Q: The target is a thioredoxin-related protein from an unclassified Mucilaginibacter, possibly just one domain of it: MKKILVFLSLIIIAGCSQAQDAAVKNPSPSIQNIPAFHILSKDSVYITNANLKKGKAVMFVYFSPDCSHCQRLMYELKPHITDFKNIQIVLVTFTQINMLKMLKEFHRDYVFAAQPNVLMGTEYPDYKIQRYYSVATTPYIAIYGRNGKLVEAFDKSPKVPELIAAVKKAE

The starting minibinder is: SLSRERREELEALRDMARFQRKMFRGQAQQAAEDYRENPGNPRNLRRLRFFLRQFRRYQFREREVERELAQ

The two are predicted to dock like this:
């Protein structure tokens, strides 16, 4: 076996779990509040918490533009855009290579990511949001209600009806 | 022995390296899944190779800091 395939085997062994349940049970008290964020948009503009409207629900999505699970989620959400219109959405990635090009392409290719209530950017090189949620795989989703408190988190891609239900609780 | 301030600094560096190692392990696992599902897409091997390099980089950094904390 090549070194890459050996590493694959070692990494994969730890990843085999039950997994149809994307919701994080008993989320840590450490993630109950909206995190401070600082991300660079496709247009080279920094976006922070100052860009959020107070008293309005916020959904964070930690993603990678090249991740098939992230791409599939964006595709599956396209027919449900109106179910998300009353919340704010922050799409955060860690992408460093061709950062702005990849963000522009993602914005171009996925209608959900291009909606007016969506803020998107990379936190590279900081990784603050990655650490806040202890993100290992993408997508990771955290939904905060109008009071700024966590309603629900998903540590893998949820089924669309489950995600919509969480959004309706938060809005 | 290490000063309190240096120990706290090293613990923060270890924790940061540990978080990055775990993320890049998870990203490598996802890239491996993507490769198995579509072996003809060269992007997935490129992603896997990149994430494995980052995983090893932060694993080494974590171990390096842990050795210094153990002194």
């Amino acid at each position: 076996m090549k070194k890459i395939l050996v590493f694959l085997s070692l990494i994969i062994i730890a990843g085999c779990s039950q997994a149809q349940d994307a919701a994080v049970k008993n989320p840590s008290p450490s993630i109950q509040n909206i995190p401070a964020f600082h991300i660079l948009s496709k247009d080279s503009v920094y976006i922070t918490n100052a860009n959020l409207k107070k008293g309005k629900a916020v959904m964070f999505v930690y993603f990678s533009p090249d991740c098939s699970h992230c791409q599939r989620l964006m595709y599956e959400l396209k027919p449900h855009i109106t179910d998300f219109k009353n919340i704010q959405i922050v799409l955060v990635t860690f992408t460093q290579i061709n950062m702005l090009k990849m963000l522009k392409e993602f914005h171009r290719d996925y209608v959900f990511a291009a909606q007016p209530n969506v803020l998107m950017g990379t936190e590279y090189p900081d990784y603050k949001i990655q650490r806040y949620y202890s993100v290992a795989t993408t997508p990771y989703i955290a939904i905060y209600g109008r009071n700024g408190k966590l309603v629900e988190a998903f540590d893998k891609s949820p089924k669309v009806p489950e995600l919509i239900a969480a959004v309706k609780k938060a809005e | 022995s290490l000063s309190r301030e240096r120990r706290e600094e090293l613990e923060a560096l270890r924790d940061m390296a540990r978080f990055q190692r775990k993320m890049f392990r998870g990203q490598a696992q996802q890239a491996a899944e993507d490769y198995r599902e579509n072996p003809g897409n060269p992007r997935n091997l490129r992603r896997l190779r990149f994430f494995l390099r980052q995983f090893r980089r932060y694993q080494f950094r974590e171990r390096e800091v842990e050795r210094e904390l153990a002194q």

A: All structures and effects on binding here are computed, reflecting a model's judgment of the interface rather than any measurement.

Q: The first round is A32P/L52F. The binder's A32, in helix 1, grazes the target's L8, and L52, in helix 2, rests on the target's F7. What happens?

A: The variant is far less likely to bind, by the model, which finds no reliable placement for it. Proline may disrupt helix 1, though the two changes cannot be judged separately. The starting design remains the incumbent.

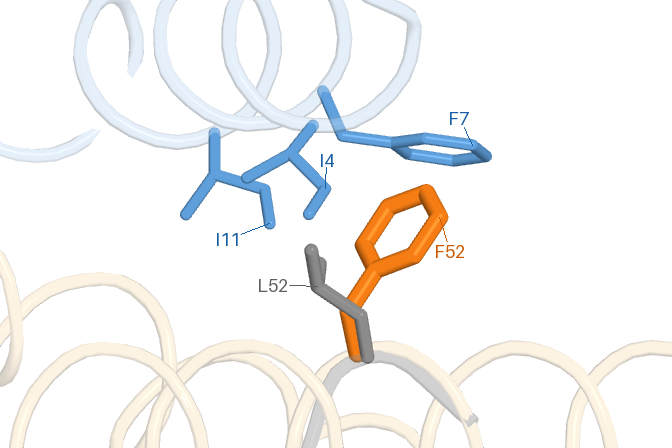
L52F is shown near the target's I4, F7 and I11, with the variant laid onto the earlier pose, the old side chain gray, the new one orange and target residues blue. Throughout, dashed lines are the polar contacts of just the one model drawn; the text follows the consensus of the predictions, so the two can differ.

Q: What about F19S? In helix 1, F19 lies against the target's R131 and S134, and its backbone hydrogen-bonds to Q130.

A: Predicted affinity rises, and F19S becomes the incumbent. Serine hydrogen-bonds to Q130 and still touches R131, while the binder's M23 gains contact with the target's A136. A small polar side chain may suit these polar neighbors and let the helix settle closer.

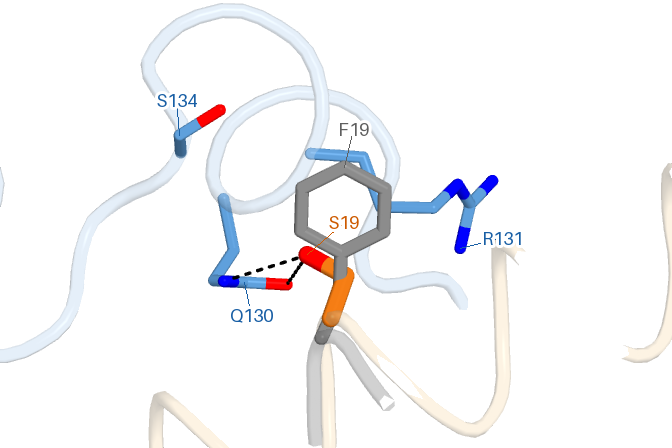
F19S is shown with the target's Q130, R131 and S134.

Q: L45, in helix 2, has no lasting contact with the target. How does L45W fare?

A: Predicted affinity holds steady, so the incumbent stays. Tryptophan makes no lasting contact either, which probably explains why its extra bulk counts for little.

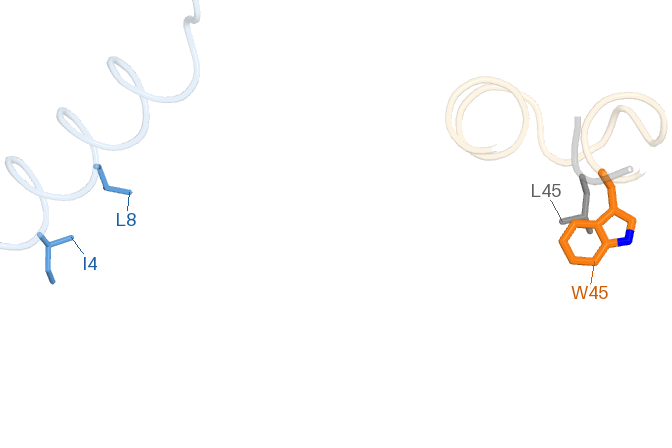
L45W is shown with the target's I4 and L8.

Q: R36, in helix 1, also lacks a consistent partner. And R36W?

A: By the model, it is about as likely to bind, and is not kept. The pose shifts and the ring meets the target's V6 and L10. Touching this hydrophobic N-terminal stretch apparently brings no net benefit.

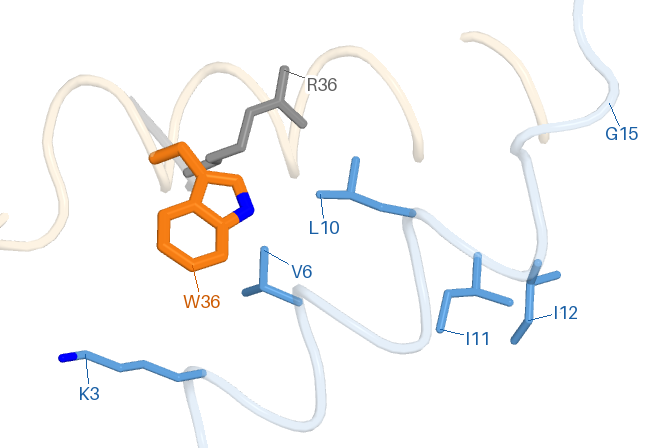
R36W is shown with target residues including V6, L10 and I11.

Q: Next is Q30R/R36I. Besides replacing R36, it changes Q30 in helix 1, which packs against the target's T137 and T138 and hydrogen-bonds to both the backbone and side chain of T138.

A: Predicted affinity falls sharply, and the pair is dropped. In a shifted pose, R30 touches H69 and hydrogen-bonds to T137 instead of T138, while I36 finds no steady partner. The binder's Q27 also loses its bond to the target's A136 backbone. Since position 36 tolerates tryptophan, Q30R is the likelier cause, though it is not tested alone.

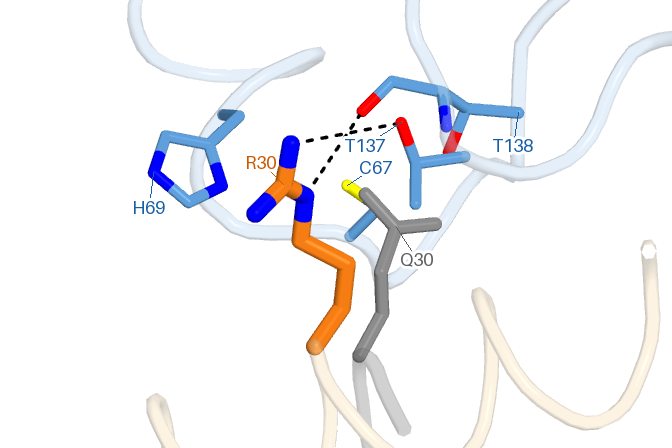
Q30R is shown with the target's C67, H69, T137 and T138.

Q: M16, in helix 1, leans on the target's R131. What does M16L do?

A: It is less likely to bind, by the model, so methionine stays. Leucine still touches R131, but the binder's S19 no longer does. Its branched, wholly nonpolar side chain may fit less well beside that arginine.

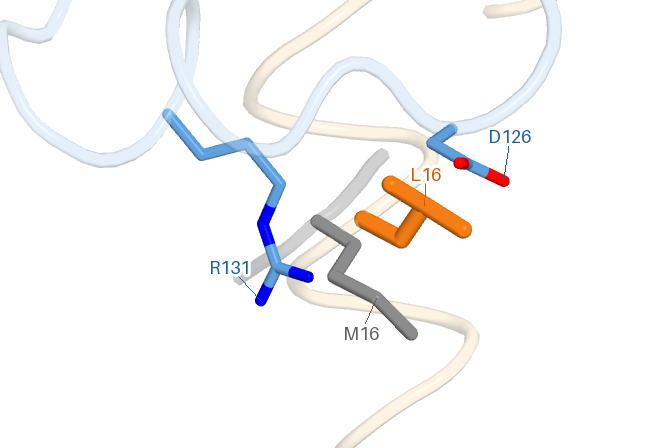
M16L is shown with the target's D126 and R131.

Q: D34, in helix 1, hydrogen-bonds to the backbone and side chain of the target's S68. What comes of D34F?

A: A large fall in predicted affinity rules it out. Phenylalanine touches S68 but cannot supply those bonds. The binder's Q30 also loses its packing on T138, and R47 its bond to the D66 backbone, suggesting that the ring unsettles a wider polar network.

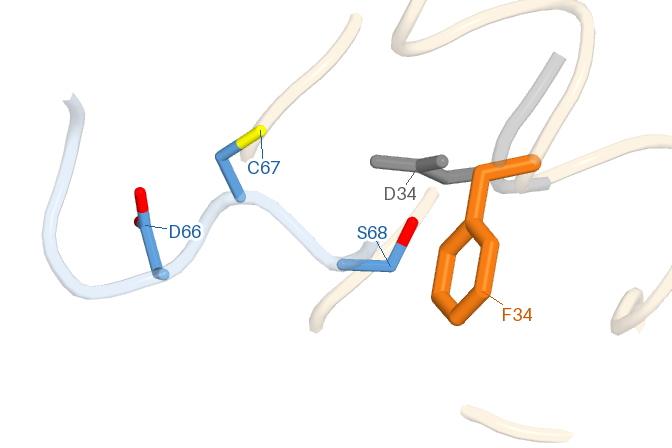
D34F is shown with the target's D66, C67 and S68.

Q: How about M23E? This helix 1 methionine sits among the target's F94, Y127, Q130 and A136.

A: Predicted affinity falls, and the incumbent stands. The binder adopts a different pose, with E23 against Q96 and Y124 and hydrogen-bonded to Y127. Burying a charge in the original, largely nonpolar pocket is probably too costly.

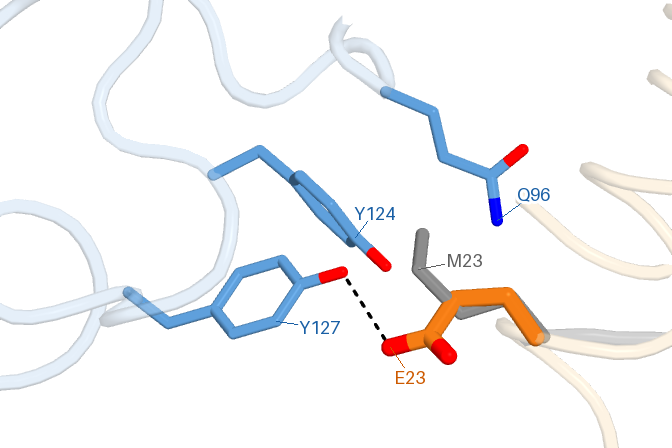
M23E is shown with the target's Q96, Y124 and Y127, with the old binder laid onto the new pose.

Q: R43N/R47F replaces two helix 2 arginines. Both form salt bridges with the target's D66, and R47 also hydrogen-bonds to its backbone. What is the result?

A: The model rates it much less likely to bind and cannot place it with confidence, so both arginines stay. Removing both positive charges beside D66 is a plausible cause, but neither change can be singled out.

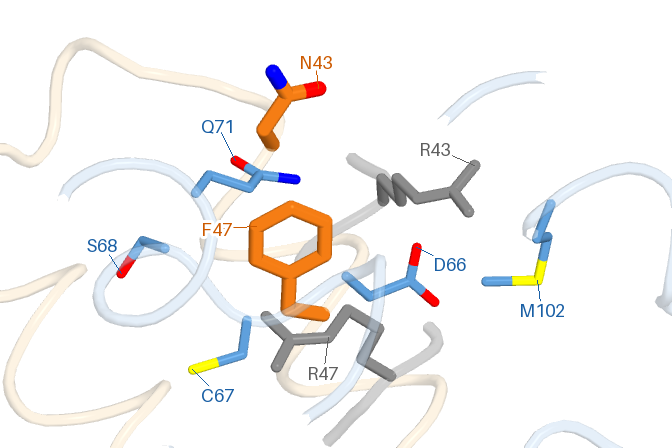
R43N/R47F is shown with target residues including D66, C67 and S68.

Q: Back at R36, with no regular target contact, what does R36M give?

A: Predicted affinity is essentially unchanged, and the incumbent remains. Methionine reaches the target's V6, but as with tryptophan, contact there seems to add little.

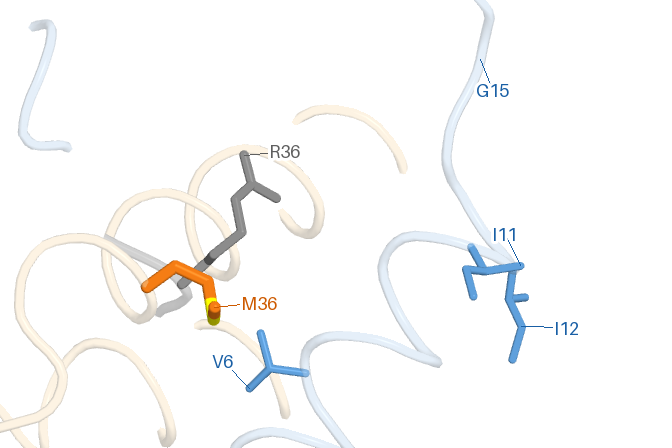
R36M is shown with the target's V6, I11, I12 and G15.

Q: Now Q20E/E37Q, both in helix 1. Q20 packs against the target's Y127 and hydrogen-bonds to Q130, while E37 only brushes S68 and R72.

A: The pair is about as likely to bind, by the model, and is not carried forward. E20 stays on Y127 and trades the Q130 bond for a salt bridge with R131. Q37 has no stable contact, and the binder's M23 loses touch with A136. The gains and losses may cancel.

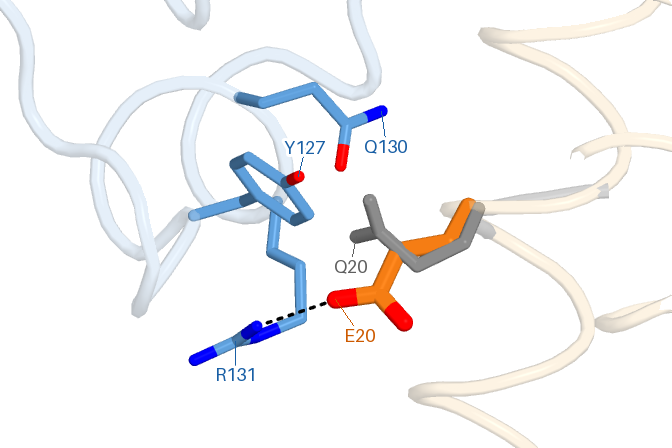
Q20E is shown with the target's Y127, Q130 and R131.

Q: What if M23, in its pocket of target residues F94, Y127, Q130 and A136, undergoes M23L?

A: Predicted affinity rises, making F19S/M23L the incumbent. Leucine keeps all four contacts, and the binder's R43 gains a salt bridge with the target's E105. The contact pattern at position 23 does not explain the gain, but leucine may fill the pocket with less flexibility to lose on binding.

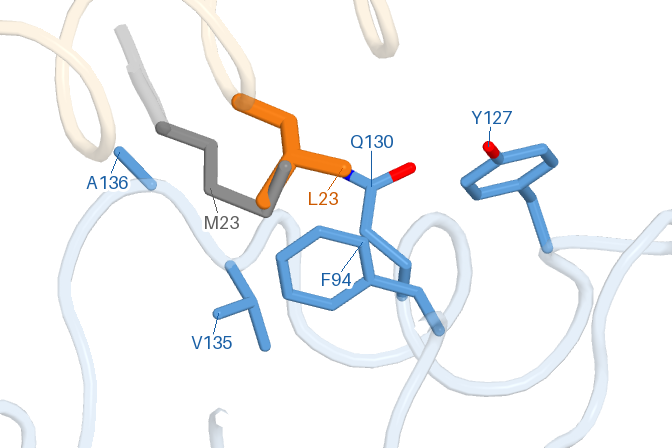
M23L is shown with the target's F94, Y127, Q130, V135 and A136.

Q: Q27, in helix 1, rests on the target's F94 and hydrogen-bonds to T138 and the backbone of A136. How does Q27L do?

A: It is far less likely to bind, by the model, and is discarded. Leucine touches F94 and T138 but makes neither bond, and the binder's S19, L23 and Q30 each lose a contact. The amide probably holds the helix in register against this target loop.

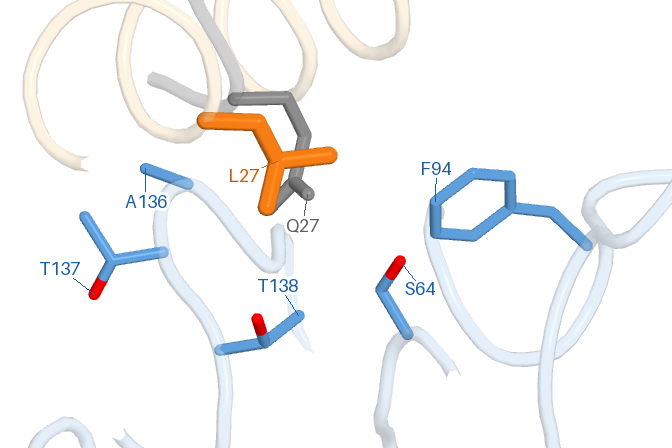
Q27L is shown with target residues including F94, A136 and T138.

Q: And L23T, where leucine touches the target's F94, Y127, Q130 and A136?

A: Predicted affinity falls steeply, so leucine stays. The pose shifts, with threonine hydrogen-bonding to Q130 and touching S134 and V135, away from both aromatic rings. The binder's M16 and S19 lose contact with R131. Threonine seems too short and polar for a pocket that suits methionine and leucine.

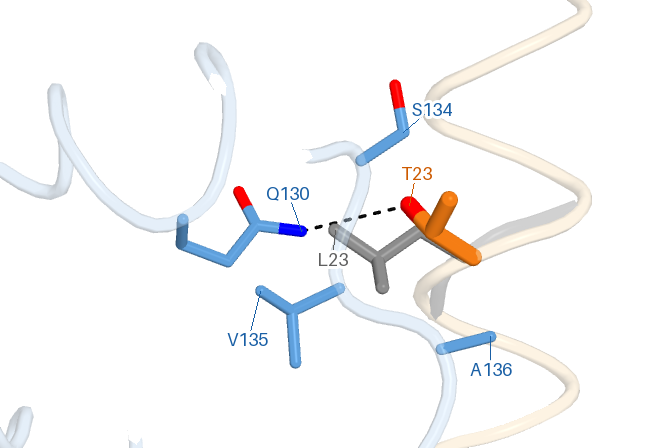
L23T is shown with the target's Q130, S134, V135 and A136, with the old binder laid onto the new pose.

Q: This round is A12D/Q20L, in helix 1. A12 has no steady partner, and Q20 lies against the target's Y127.

A: The variant is more likely to bind, by the model, and both changes join the incumbent. D12 forms a salt bridge with the target's R131, and L20 packs on Y127. The binder's M16 now reaches Y127 too, while S19 loses contact with R131. Either the charge pair or better nonpolar cover for the tyrosine could be responsible.

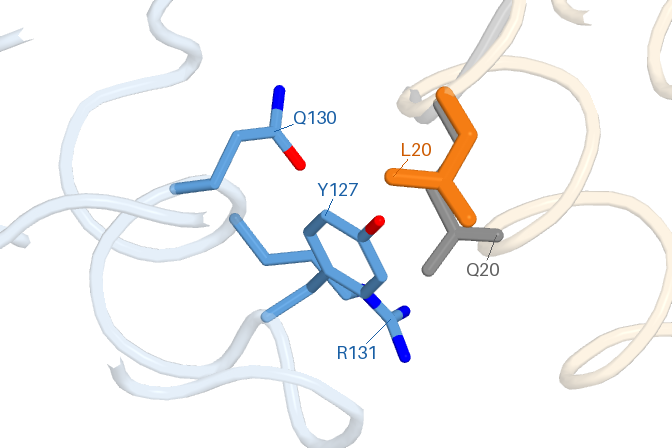
Q20L is shown with the target's Y127, Q130 and R131.

Q: What about D12Q, at the residue that forms that salt bridge with the target's R131?

A: Predicted affinity barely moves, and D12 is retained. Glutamine makes no lasting contact, and the binder's M16 slips off Y127. The bridge therefore looks dispensable, which points indirectly to Q20L as the source of the previous gain.

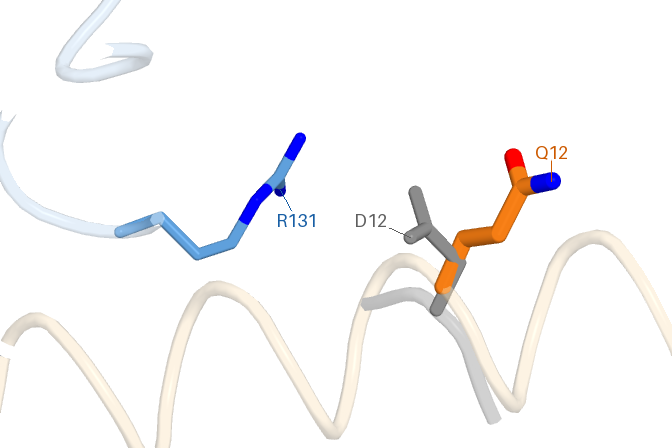
D12Q is shown with the target's R131.

Q: The incumbent's M16 touches the target's Y127 and R131. What follows from M16D?

A: There is no appreciable change in predicted affinity, so methionine remains. Aspartate gives up Y127 but packs against R131 and forms a salt bridge with it. That pairing, which leucine could not offer, may make up for the lost packing.

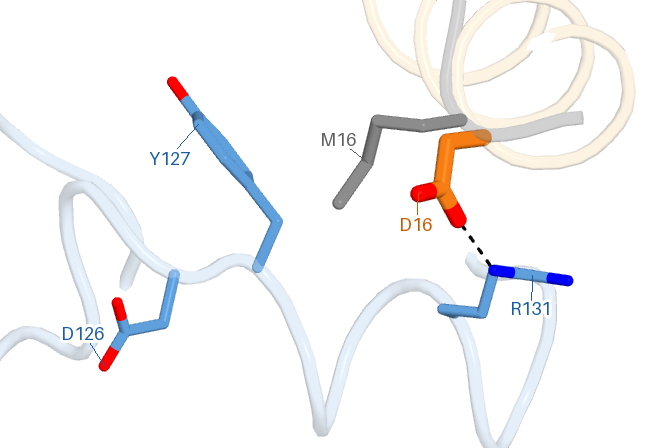
M16D is shown with the target's D126, Y127 and R131.

Q: R43, in helix 2, has salt bridges with the target's D66 and E105. How does R43H compare?

A: The model finds it about equally likely to bind, and the incumbent stays. Histidine keeps only a hydrogen bond to D66, which may suffice while R47 remains. That hints that the earlier double change suffered from losing R47, or both arginines together.

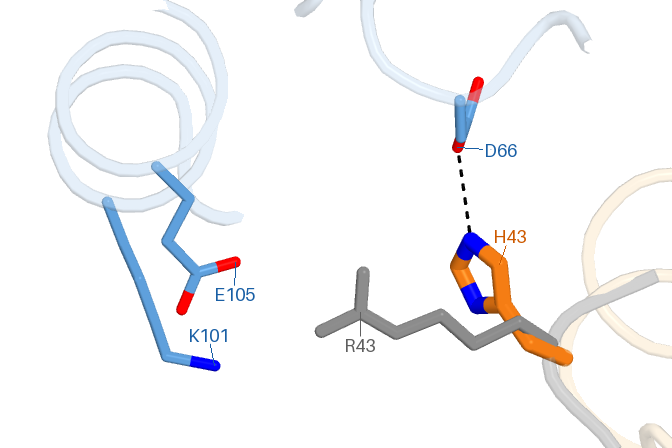
R43H is shown with the target's D66, K101 and E105.

Q: Which design comes out best overall?

A: It is A12D/F19S/Q20L/M23L, with a confidently modelled interface and predicted affinity far above that of the start: SLSRERREELEDLRDMARSLRKLFRGQAQQAAEDYRENPGNPRNLRRLRFFLRQFRRYQFREREVERELAQ

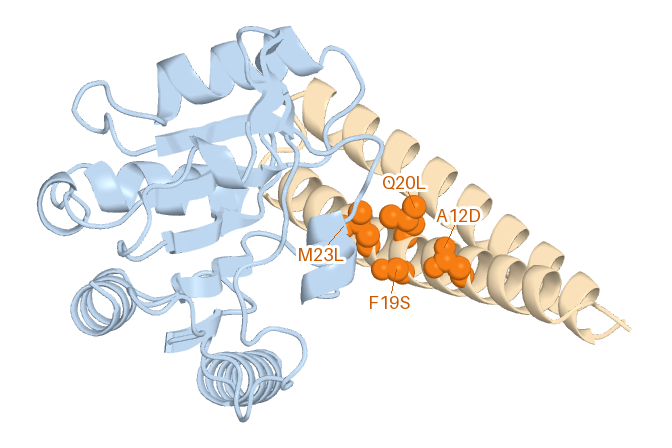
The whole final complex is shown with the target pale blue, the binder pale orange and side chains that differ from the start as orange spheres.

Q: What does this target want from a binder?

A: The predictions favor nonpolar packing around the target's F94 and Y127. Leucine at binder position 23 does best there among the residues tried, and leucine at 20 probably helps. The binder's F24 and F51 also cover F94, and F50 meets Q96 and I97, though these are untested. At 19, a small serine that bonds to the target's Q130 is preferred to phenylalanine.

Beside that patch, they favor well-placed polar groups: glutamines at 27 and probably 30 for the target's A136 to T138 loop, aspartate at 34 for S68, and probably arginine at 47 for D66. Salt bridges from positions 12 and 43 appear optional, and 16 accepts methionine or aspartate.

The model disfavors glutamate or threonine at 23, leucine at 16, hydrophobic replacements at 27 or 34, removing both arginines facing D66, and probably proline within helix 1. Hydrophobic replacements at 36 or 45 bring no predicted gain.